The target was an mRNA interferase with the sequence: MNRGDVYWVNLDPTTGSEINKLRPCVLVGATPINQARRTVVVVPLSTSATARPPITISVSCLGKQVTAVCDQIRTVDKSRLKNVAGSLSDKDLNALDDGLRQILCL

The starting antibody Fv, numbered sequentially along its heavy chain (HC) and light chain (LC), was: VH: EVQLLESGGGLVQPGGSLRLSCAVSGITFGASYFNWVRQAPGKGLEWIGIIDDDGSTDYATWAKGRFTISRDNSKNTVYLQMNSLRAEDTAVYYCARIDFSGLIKVGLDLWGQGTLVTVSS VL: DIQMTQSPSSVSASVGDRVTITCQSSPSISDEDLSWYQQKPGKAPKLLIYEAKFLFSGVPSRFSGSGSGTDFTLTISSLQPEDFATYYCGGEDDNTYIMTFGGGTKVEIK

Co-folded model of the target and the binder:
Amino acid sequence: MNRGDVYWVNLDPTTGSEINKLRPCVLVGATPINQARRTVVVVPLSTSATARPPITISVSCLGKQVTAVCDQIRTVDKSRLKNVAGSLSDKDLNALDDGLRQILCL
Amino acid sequence: EVQLLESGGGLVQPGGSLRLSCAVSGITFGASYFNWVRQAPGKGLEWIGIIDDDGSTDYATWAKGRFTISRDNSKNTVYLQMNSLRAEDTAVYYCARIDFSGLIKVGLDLWGQGTLVTVSS
Amino acid sequence: DIQMTQSPSSVSASVGDRVTITCQSSPSISDEDLSWYQQKPGKAPKLLIYEAKFLFSGVPSRFSGSGSGTDFTLTISSLQPEDFATYYCGGEDDNTYIMTFGGGTKVEIK
């Protein structure tokens, strides 16, 4: 489970405007932490959202442009991770990092 | 290669019960979501329900209470238990899956050939 | 459960004709949750279009999908003999995995 890997993640149950159901999500936590802990930190990807940095960032996975929804960042138990769907490039991970720094005030 | 083979159809009396099986061949059974869909003779498609890889289910409102989907991962088989059958339940019953192996949910990309259930006196 | 209203219920057309089929959802659904299927007599349905607009593997480019929200369209740009079949839209609810099919559109030889 490496930082930048994309998994299908069961995000249910949720409440309100939280992104729900089985969604592709990118792992944004550090790889050693992902390996050592029972939980991982993810950002959901959407094919329908419009990129509006810093909140939503356009990234590419499996030759497809998708949108990372940074303000929906969350921790999930590893049991919620289903199949691997791909990974982000270092370039797209850097863009995602910039978006996360801004929305989290880091 | 993944294949879906329905079985267990046949003639049943009104009020009766029947269990359909969907045998799945291929190594992706444990990672796949399976659906049951029916089609009455000369009618359109009607979605029944879905079972995920953990065994959680969701059903069309009309099917709740009468129809139950289950899976046995050791046998690579999905089941549809149908109770209190009525004449309007006469249909071909299909097993179908949703593919989550890529980035995008692909819809019902693999279907079985169907099994006929006839509910008649 | 969502409602999917498909029209027309049938269309009579000739080889080479442009055919347009529509589905309306109530309430609206995400494009990610709309798919189109083809069914020939005595056979199981086949997936044609997923996420409202993307062709499934092996589907000819004369098929296309469009629309969003509540209104979705399947177009066959130049009808071929093998395209005479019944077509269904399928929509998934935004909050659940519950799916609903449209009533179907039978495409027949004129």

All structures and binding effects described here were computed, and none was measured.

## Candidate 1: LC Phe54Asn

When LC Phe54Asn was introduced, the predicted complex was about as tight as the starting one. Phe54 had rested against target Lys64, whereas Asn made no lasting contact, suggesting that this packing contributed little. The starting design was kept.

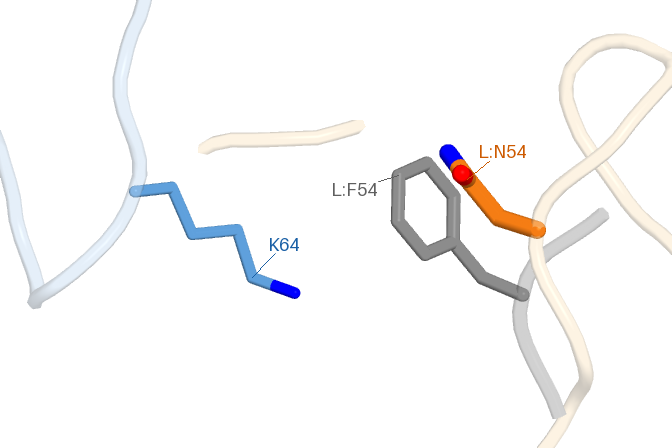
LC Phe54Asn near target Lys64, with the old side chain in gray, the new one in orange and the target in blue. These views use one predicted model apiece and draw its polar contacts as dashes; the description keeps to bonds found in a majority of the models.

## Candidate 2: LC Tyr97Val

Under LC Tyr97Val, predicted affinity held steady. Tyr97 had packed against target Lys21 and hydrogen-bonded to the Leu22 backbone. Val lost that bond but touched target Ile19 as well as Lys21. The pose shifted, bringing HC Asp52 and Asp58 onto target Ile19 and breaking the salt bridge between LC Glu32 and target Arg23. Gains and losses apparently balanced, and Tyr stayed.

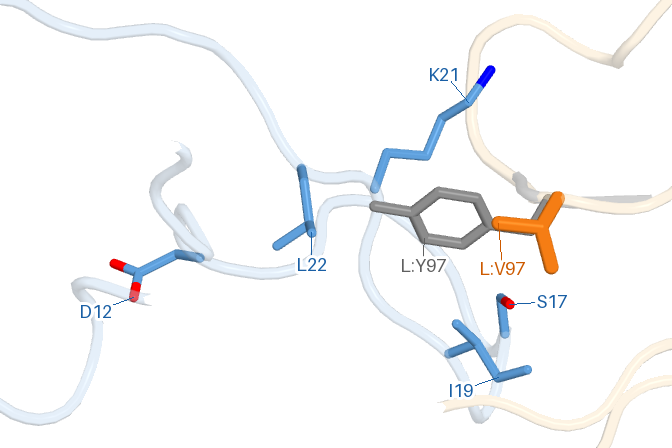
LC Tyr97Val with target Ile19, Lys21 and Leu22.

## Candidate 3: HC Leu103Ile

With HC Leu103Ile on the binder, computed affinity increased. Leu103, in CDR-H3, had contacted target Pro24, Cys61 and Val66. Ile kept the first two and exchanged Val66 for Leu62 and Lys64. Its branch nearer the backbone may have fitted this largely nonpolar patch better. This became the best design so far.

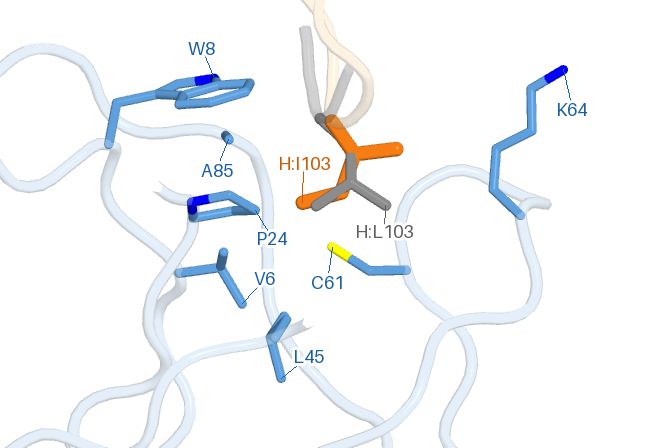
HC Leu103Ile with target Pro24, Cys61 and Lys64.

## Candidate 4: LC Tyr97Leu

Once LC Tyr97Leu was made, binding was expected to stay level with the best design so far. Leu left target Lys21 and Leu22 for Ile19, while CDR-H2 gained contacts with target Ser17 and Ile19. These plausibly compensated for the missing tyrosine. The substitution was not retained.

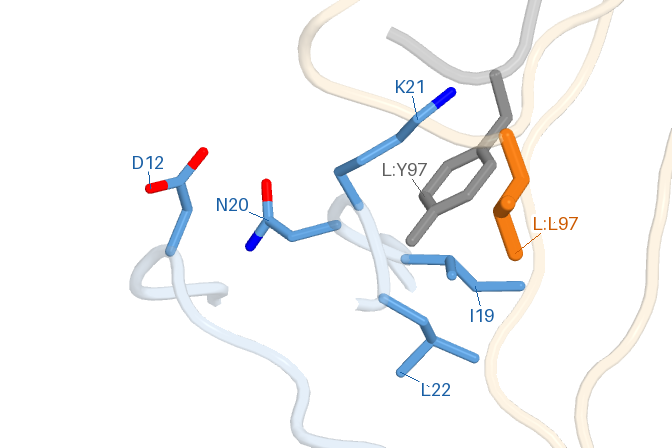
LC Tyr97Leu with target Ile19, Lys21 and Leu22.

## Candidate 5: HC Ile104Phe

HC Ile104Phe was predicted to make the antibody a far stronger binder. Ile104 had touched target Thr47 and Lys64, while Phe touched only Lys64. Neighboring HC Ile103, however, gained backbone hydrogen bonds with target Lys64 and Ala85, although HC Phe100 lost its bond to target Trp8. An aromatic ring offers a broad face to lysine's hydrocarbon stem and may have seated the loop better. The substitution was carried forward.

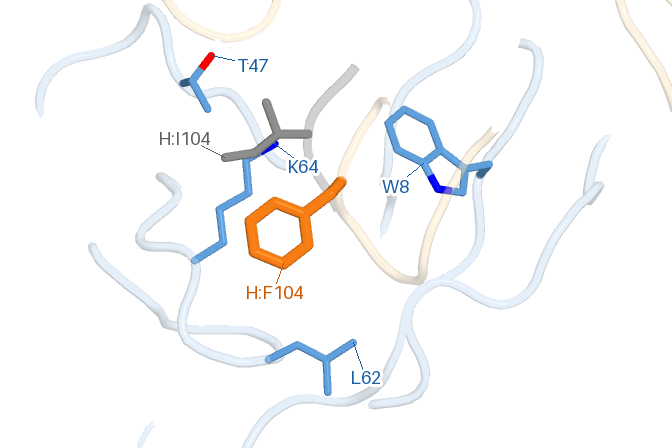
HC Ile104Phe with target Thr47, Leu62 and Lys64.

## Candidate 6: HC Ala31Ile

HC Ala31Ile appeared neutral for predicted binding. Ala31, in CDR-H1, had no stable target contact, whereas Ile reached target Trp8, Leu22 and Lys82. HC Ile103 meanwhile stopped packing against target Ala85. The added nonpolar surface brought no evident net benefit, and Ala was kept.

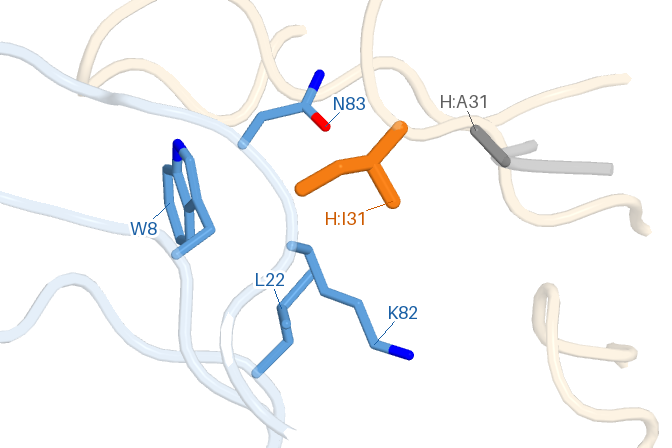
HC Ala31Ile near target Trp8, Leu22 and Lys82, with the old binder overlaid on the new pose.

## Candidate 7: HC Ile103Leu

When the reversion HC Ile103Leu was introduced, the modelled complex was far weaker. Leu retained target Pro24, Cys61 and Lys64 and added Val66, but lost both the packing and the backbone hydrogen bond with Ala85. This again suggested a preference for β-branching, and Ile remained.

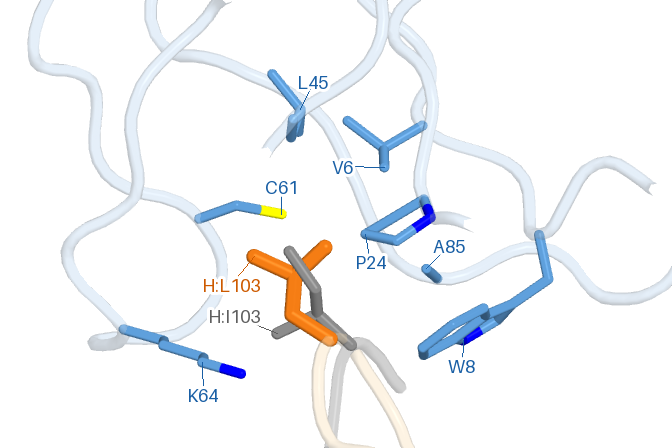
HC Ile103Leu with target Pro24, Cys61, Lys64 and Ala85.

## Candidate 8: HC Ile103Leu, LC Phe54Tyr, LC Asn95Asp

Under HC Ile103Leu with LC Phe54Tyr and Asn95Asp, predicted affinity went down. Leu103 again lost target Ala85. LC position 54 had no lasting contact before or after, and LC Asp95 preserved the backbone bond to target Asn20. The LC Glu32 salt bridge to target Lys64 also disappeared. Leu103 was the likeliest cause, given its effect alone. None of the substitutions was kept.

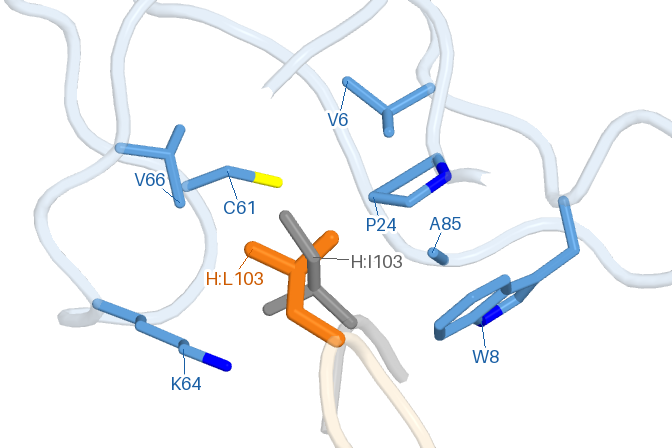
HC Ile103Leu with target Pro24, Cys61, Val66 and Ala85.

## Candidate 9: HC Ile103Val

With HC Ile103Val on the binder, computed affinity roughly matched the best design so far. Val reproduced the packing against target Pro24, Cys61, Lys64 and Ala85, along with the backbone bonds. As Val is smaller but also β-branched, shape seemed to matter more than bulk. Ile was retained.

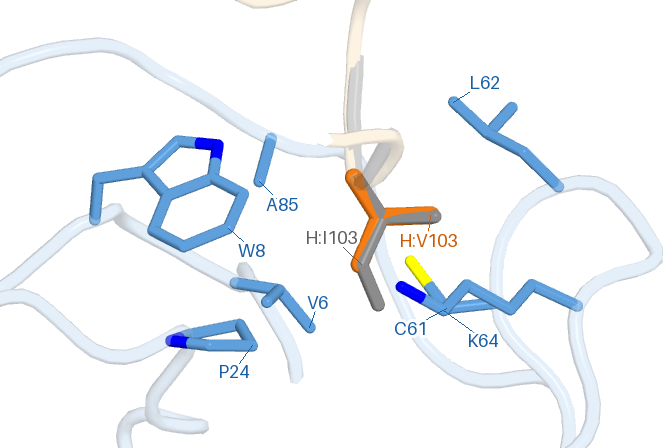
HC Ile103Val with target Pro24, Cys61, Lys64 and Ala85.

## Candidate 10: LC Tyr97Met

Once LC Tyr97Met was made, binding was expected to decrease sharply. Met lost the contacts with target Lys21 and Leu22 and, unlike Val or Leu, found no replacement at Ile19. That lack of compensation probably explained the difference, and Tyr stayed.

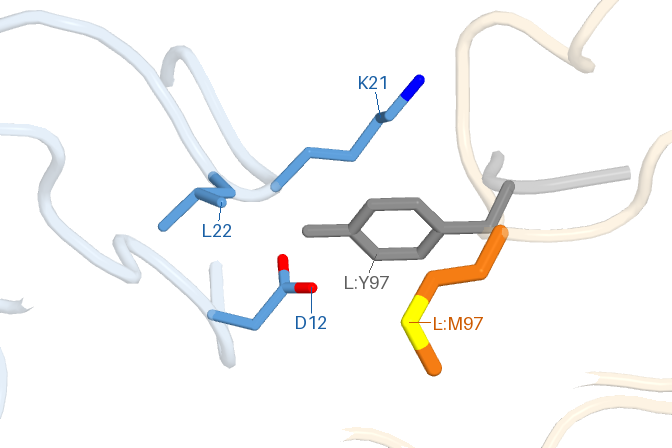
LC Tyr97Met with target Asp12, Lys21 and Leu22.

## Candidate 11: HC Asp54Ser, Phe100Leu, Ile103Pro

Together, HC Asp54Ser, Phe100Leu and Ile103Pro were predicted to make the antibody a much poorer binder. Ser54 lost the salt bridge to target Lys82, while Leu100 still lay against target Trp8 and Leu22. Pro103, which lacks a backbone NH, lost contact with target Pro24 and the hydrogen bonds with Lys64 and Ala85. The pose also shifted. No single substitution could be blamed, and the set was discarded.

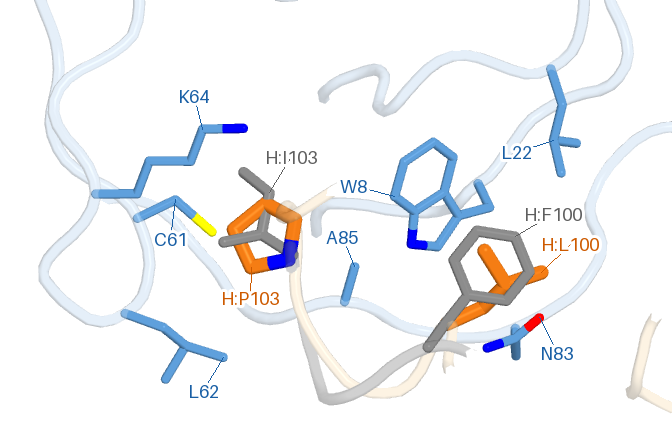
HC Ile103Pro and Phe100Leu with target Trp8, Leu22, Cys61 and Ala85.

## Candidate 12: LC Glu32Phe

LC Glu32Phe made little difference to predicted binding. Glu32, in CDR-L1, had formed salt bridges with target Arg23 and Lys64 and a hydrogen bond with Thr47. Phe simply packed against Thr47 and Lys64. Nonpolar contact may have offset the lost charge pairs, which are often worth little when exposed to water. Glu was kept.

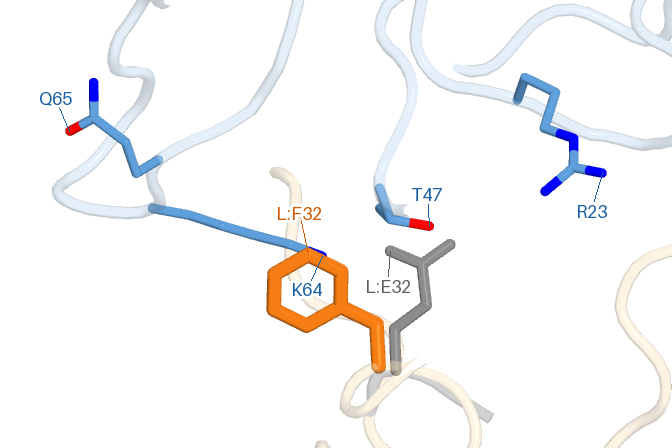
LC Glu32Phe with target Arg23, Thr47 and Lys64.

## Candidate 13: LC Glu51Val

When LC Glu51Val was introduced, the predicted complex was much weaker. Glu51, in CDR-L2, had formed a salt bridge with target Lys64, whereas Val had no stable partner. HC Ile103 also lost its backbone bonds to target Lys64 and Ala85. The acid may have helped position the lysine against CDR-H3, and it was retained.

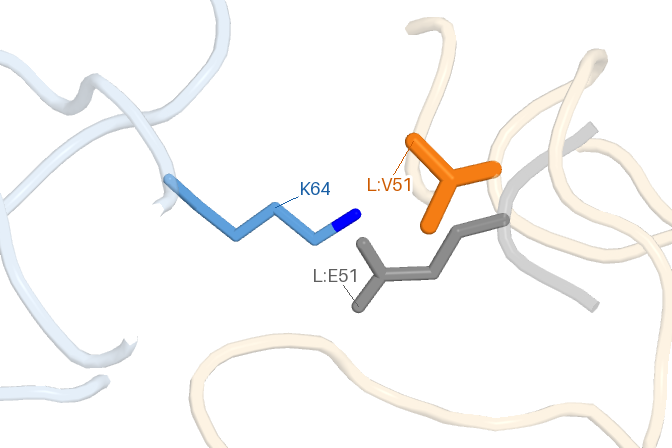
LC Glu51Val with target Lys64.

## Candidate 14: HC Phe104Leu

Under HC Phe104Leu, computed affinity fell steeply. Leu still touched target Lys64, but HC Ile103 lost its backbone bonds to target Lys64 and Ala85, largely restoring the arrangement seen with HC Ile104. A branched aliphatic side chain apparently could not replace the ring, and Phe stayed.

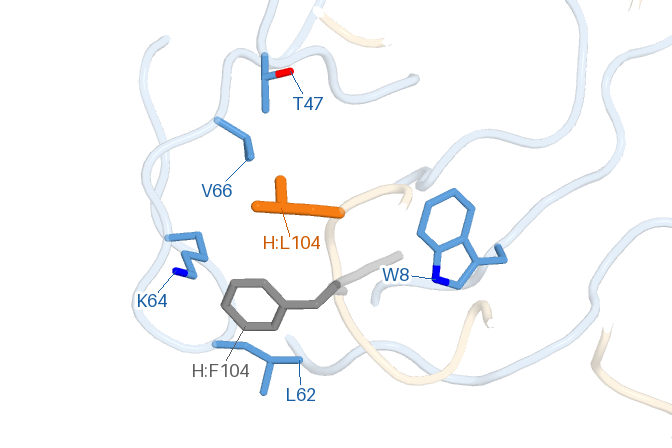
HC Phe104Leu with target Thr47, Leu62 and Lys64.

## Candidate 15: HC Ala31Ile, HC Gly107Pro, LC Asn95Arg

With HC Ala31Ile, HC Gly107Pro and LC Asn95Arg on the binder, predicted affinity increased. Ile31 packed against target Leu22, Lys82 and Asn83. Position 107 had no lasting contact in either form, though Pro may have stiffened CDR-H3. The longer Arg95 exchanged a backbone bond to target Asn20 for hydrogen bonds with Thr14 and the Gly16 backbone.

HC Ile103 lost its backbone bonds to target Lys64 and Ala85, so these were evidently not indispensable, while HC Phe100 regained its bond to target Trp8. Ala31Ile alone had been neutral, but the gain could not be assigned to any one substitution. All three were carried forward.

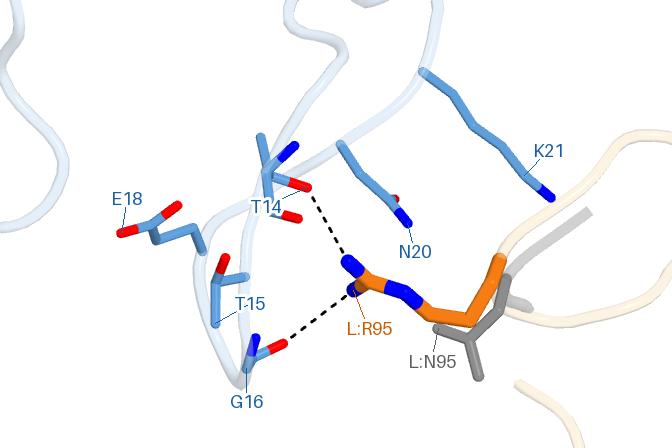
LC Asn95Arg near target Thr14, Gly16 and Asn20, with the old binder overlaid on the new pose.

## Candidate 16: HC Asp53Glu, HC Phe104Gln, LC Asp93Glu

Once HC Asp53Glu, HC Phe104Gln and LC Asp93Glu were combined, binding was expected to stay level with the best design so far. Glu53 only grazed target Lys82, losing the salt bridge, and Glu93 kept the backbone bond to target Lys21. Gln104 still touched target Thr47 and replaced packing against Lys64 with a hydrogen bond. That bond and new CDR-L3 contacts with target Thr15 and Lys21 may have offset the losses. The set was not adopted.

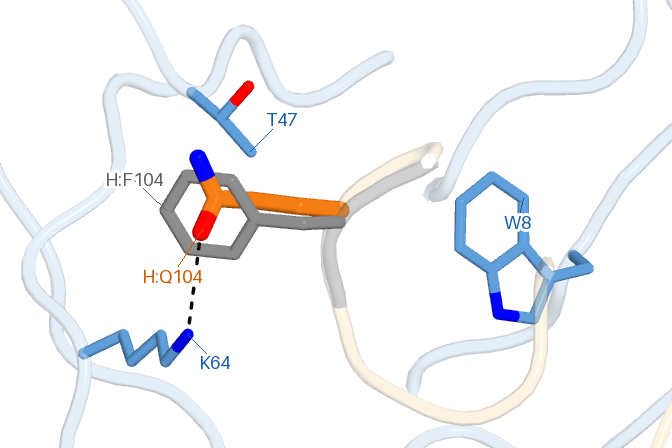
HC Phe104Gln with target Trp8, Thr47 and Lys64.

## Final design and target preferences

Candidate 15 was the best design overall, with predicted binding far better than the start. It carried HC Ala31Ile, Leu103Ile, Ile104Phe and Gly107Pro, together with LC Asn95Arg.

Its sequence was: VH: EVQLLESGGGLVQPGGSLRLSCAVSGITFGISYFNWVRQAPGKGLEWIGIIDDDGSTDYATWAKGRFTISRDNSKNTVYLQMNSLRAEDTAVYYCARIDFSGIFKVPLDLWGQGTLVTVSS VL: DIQMTQSPSSVSASVGDRVTITCQSSPSISDEDLSWYQQKPGKAPKLLIYEAKFLFSGVPSRFSGSGSGTDFTLTISSLQPEDFATYYCGGEDDRTYIMTFGGGTKVEIK

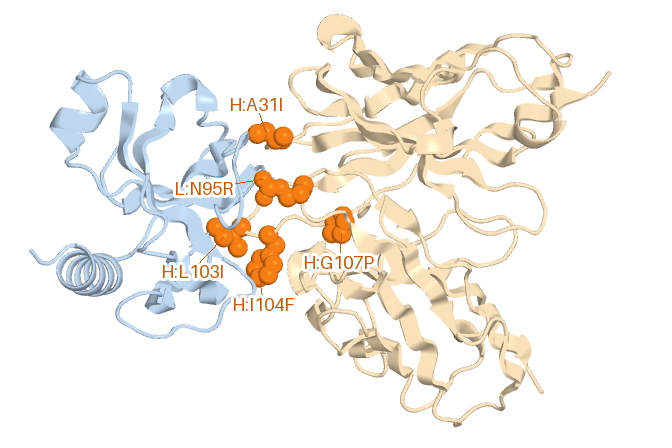
The final complex, with the target in pale blue, the binder in pale orange and side chains that differ from the start as orange spheres.

The predictions favored a nonpolar CDR-H3 core, with HC Phe100 on target Trp8 and Leu22 and a β-branched Ile or Val at HC 103 against target Pro24, Cys61 and Lys64. At HC 104, beside Lys64, they strongly preferred Phe to Ile or Leu, while Gln was tolerated in the one combination tested.

Around this core, they favored Glu at LC 51, near target Thr47 and Lys64, and a residue at LC 97 that stayed engaged with the target's Ile19 to Leu22 stretch. HC Asp53 and Asp54 paired with target Lys82, and LC Glu92 with target Lys21, though none was tested alone. HC Ile31, HC Pro107 and LC Arg95 were favored as a group, and LC 32 and 54 each tolerated a change of chemistry. The predictions argued against Leu at HC 103 or 104, Val at LC 51, Met at LC 97, and the combination that placed Pro at HC 103.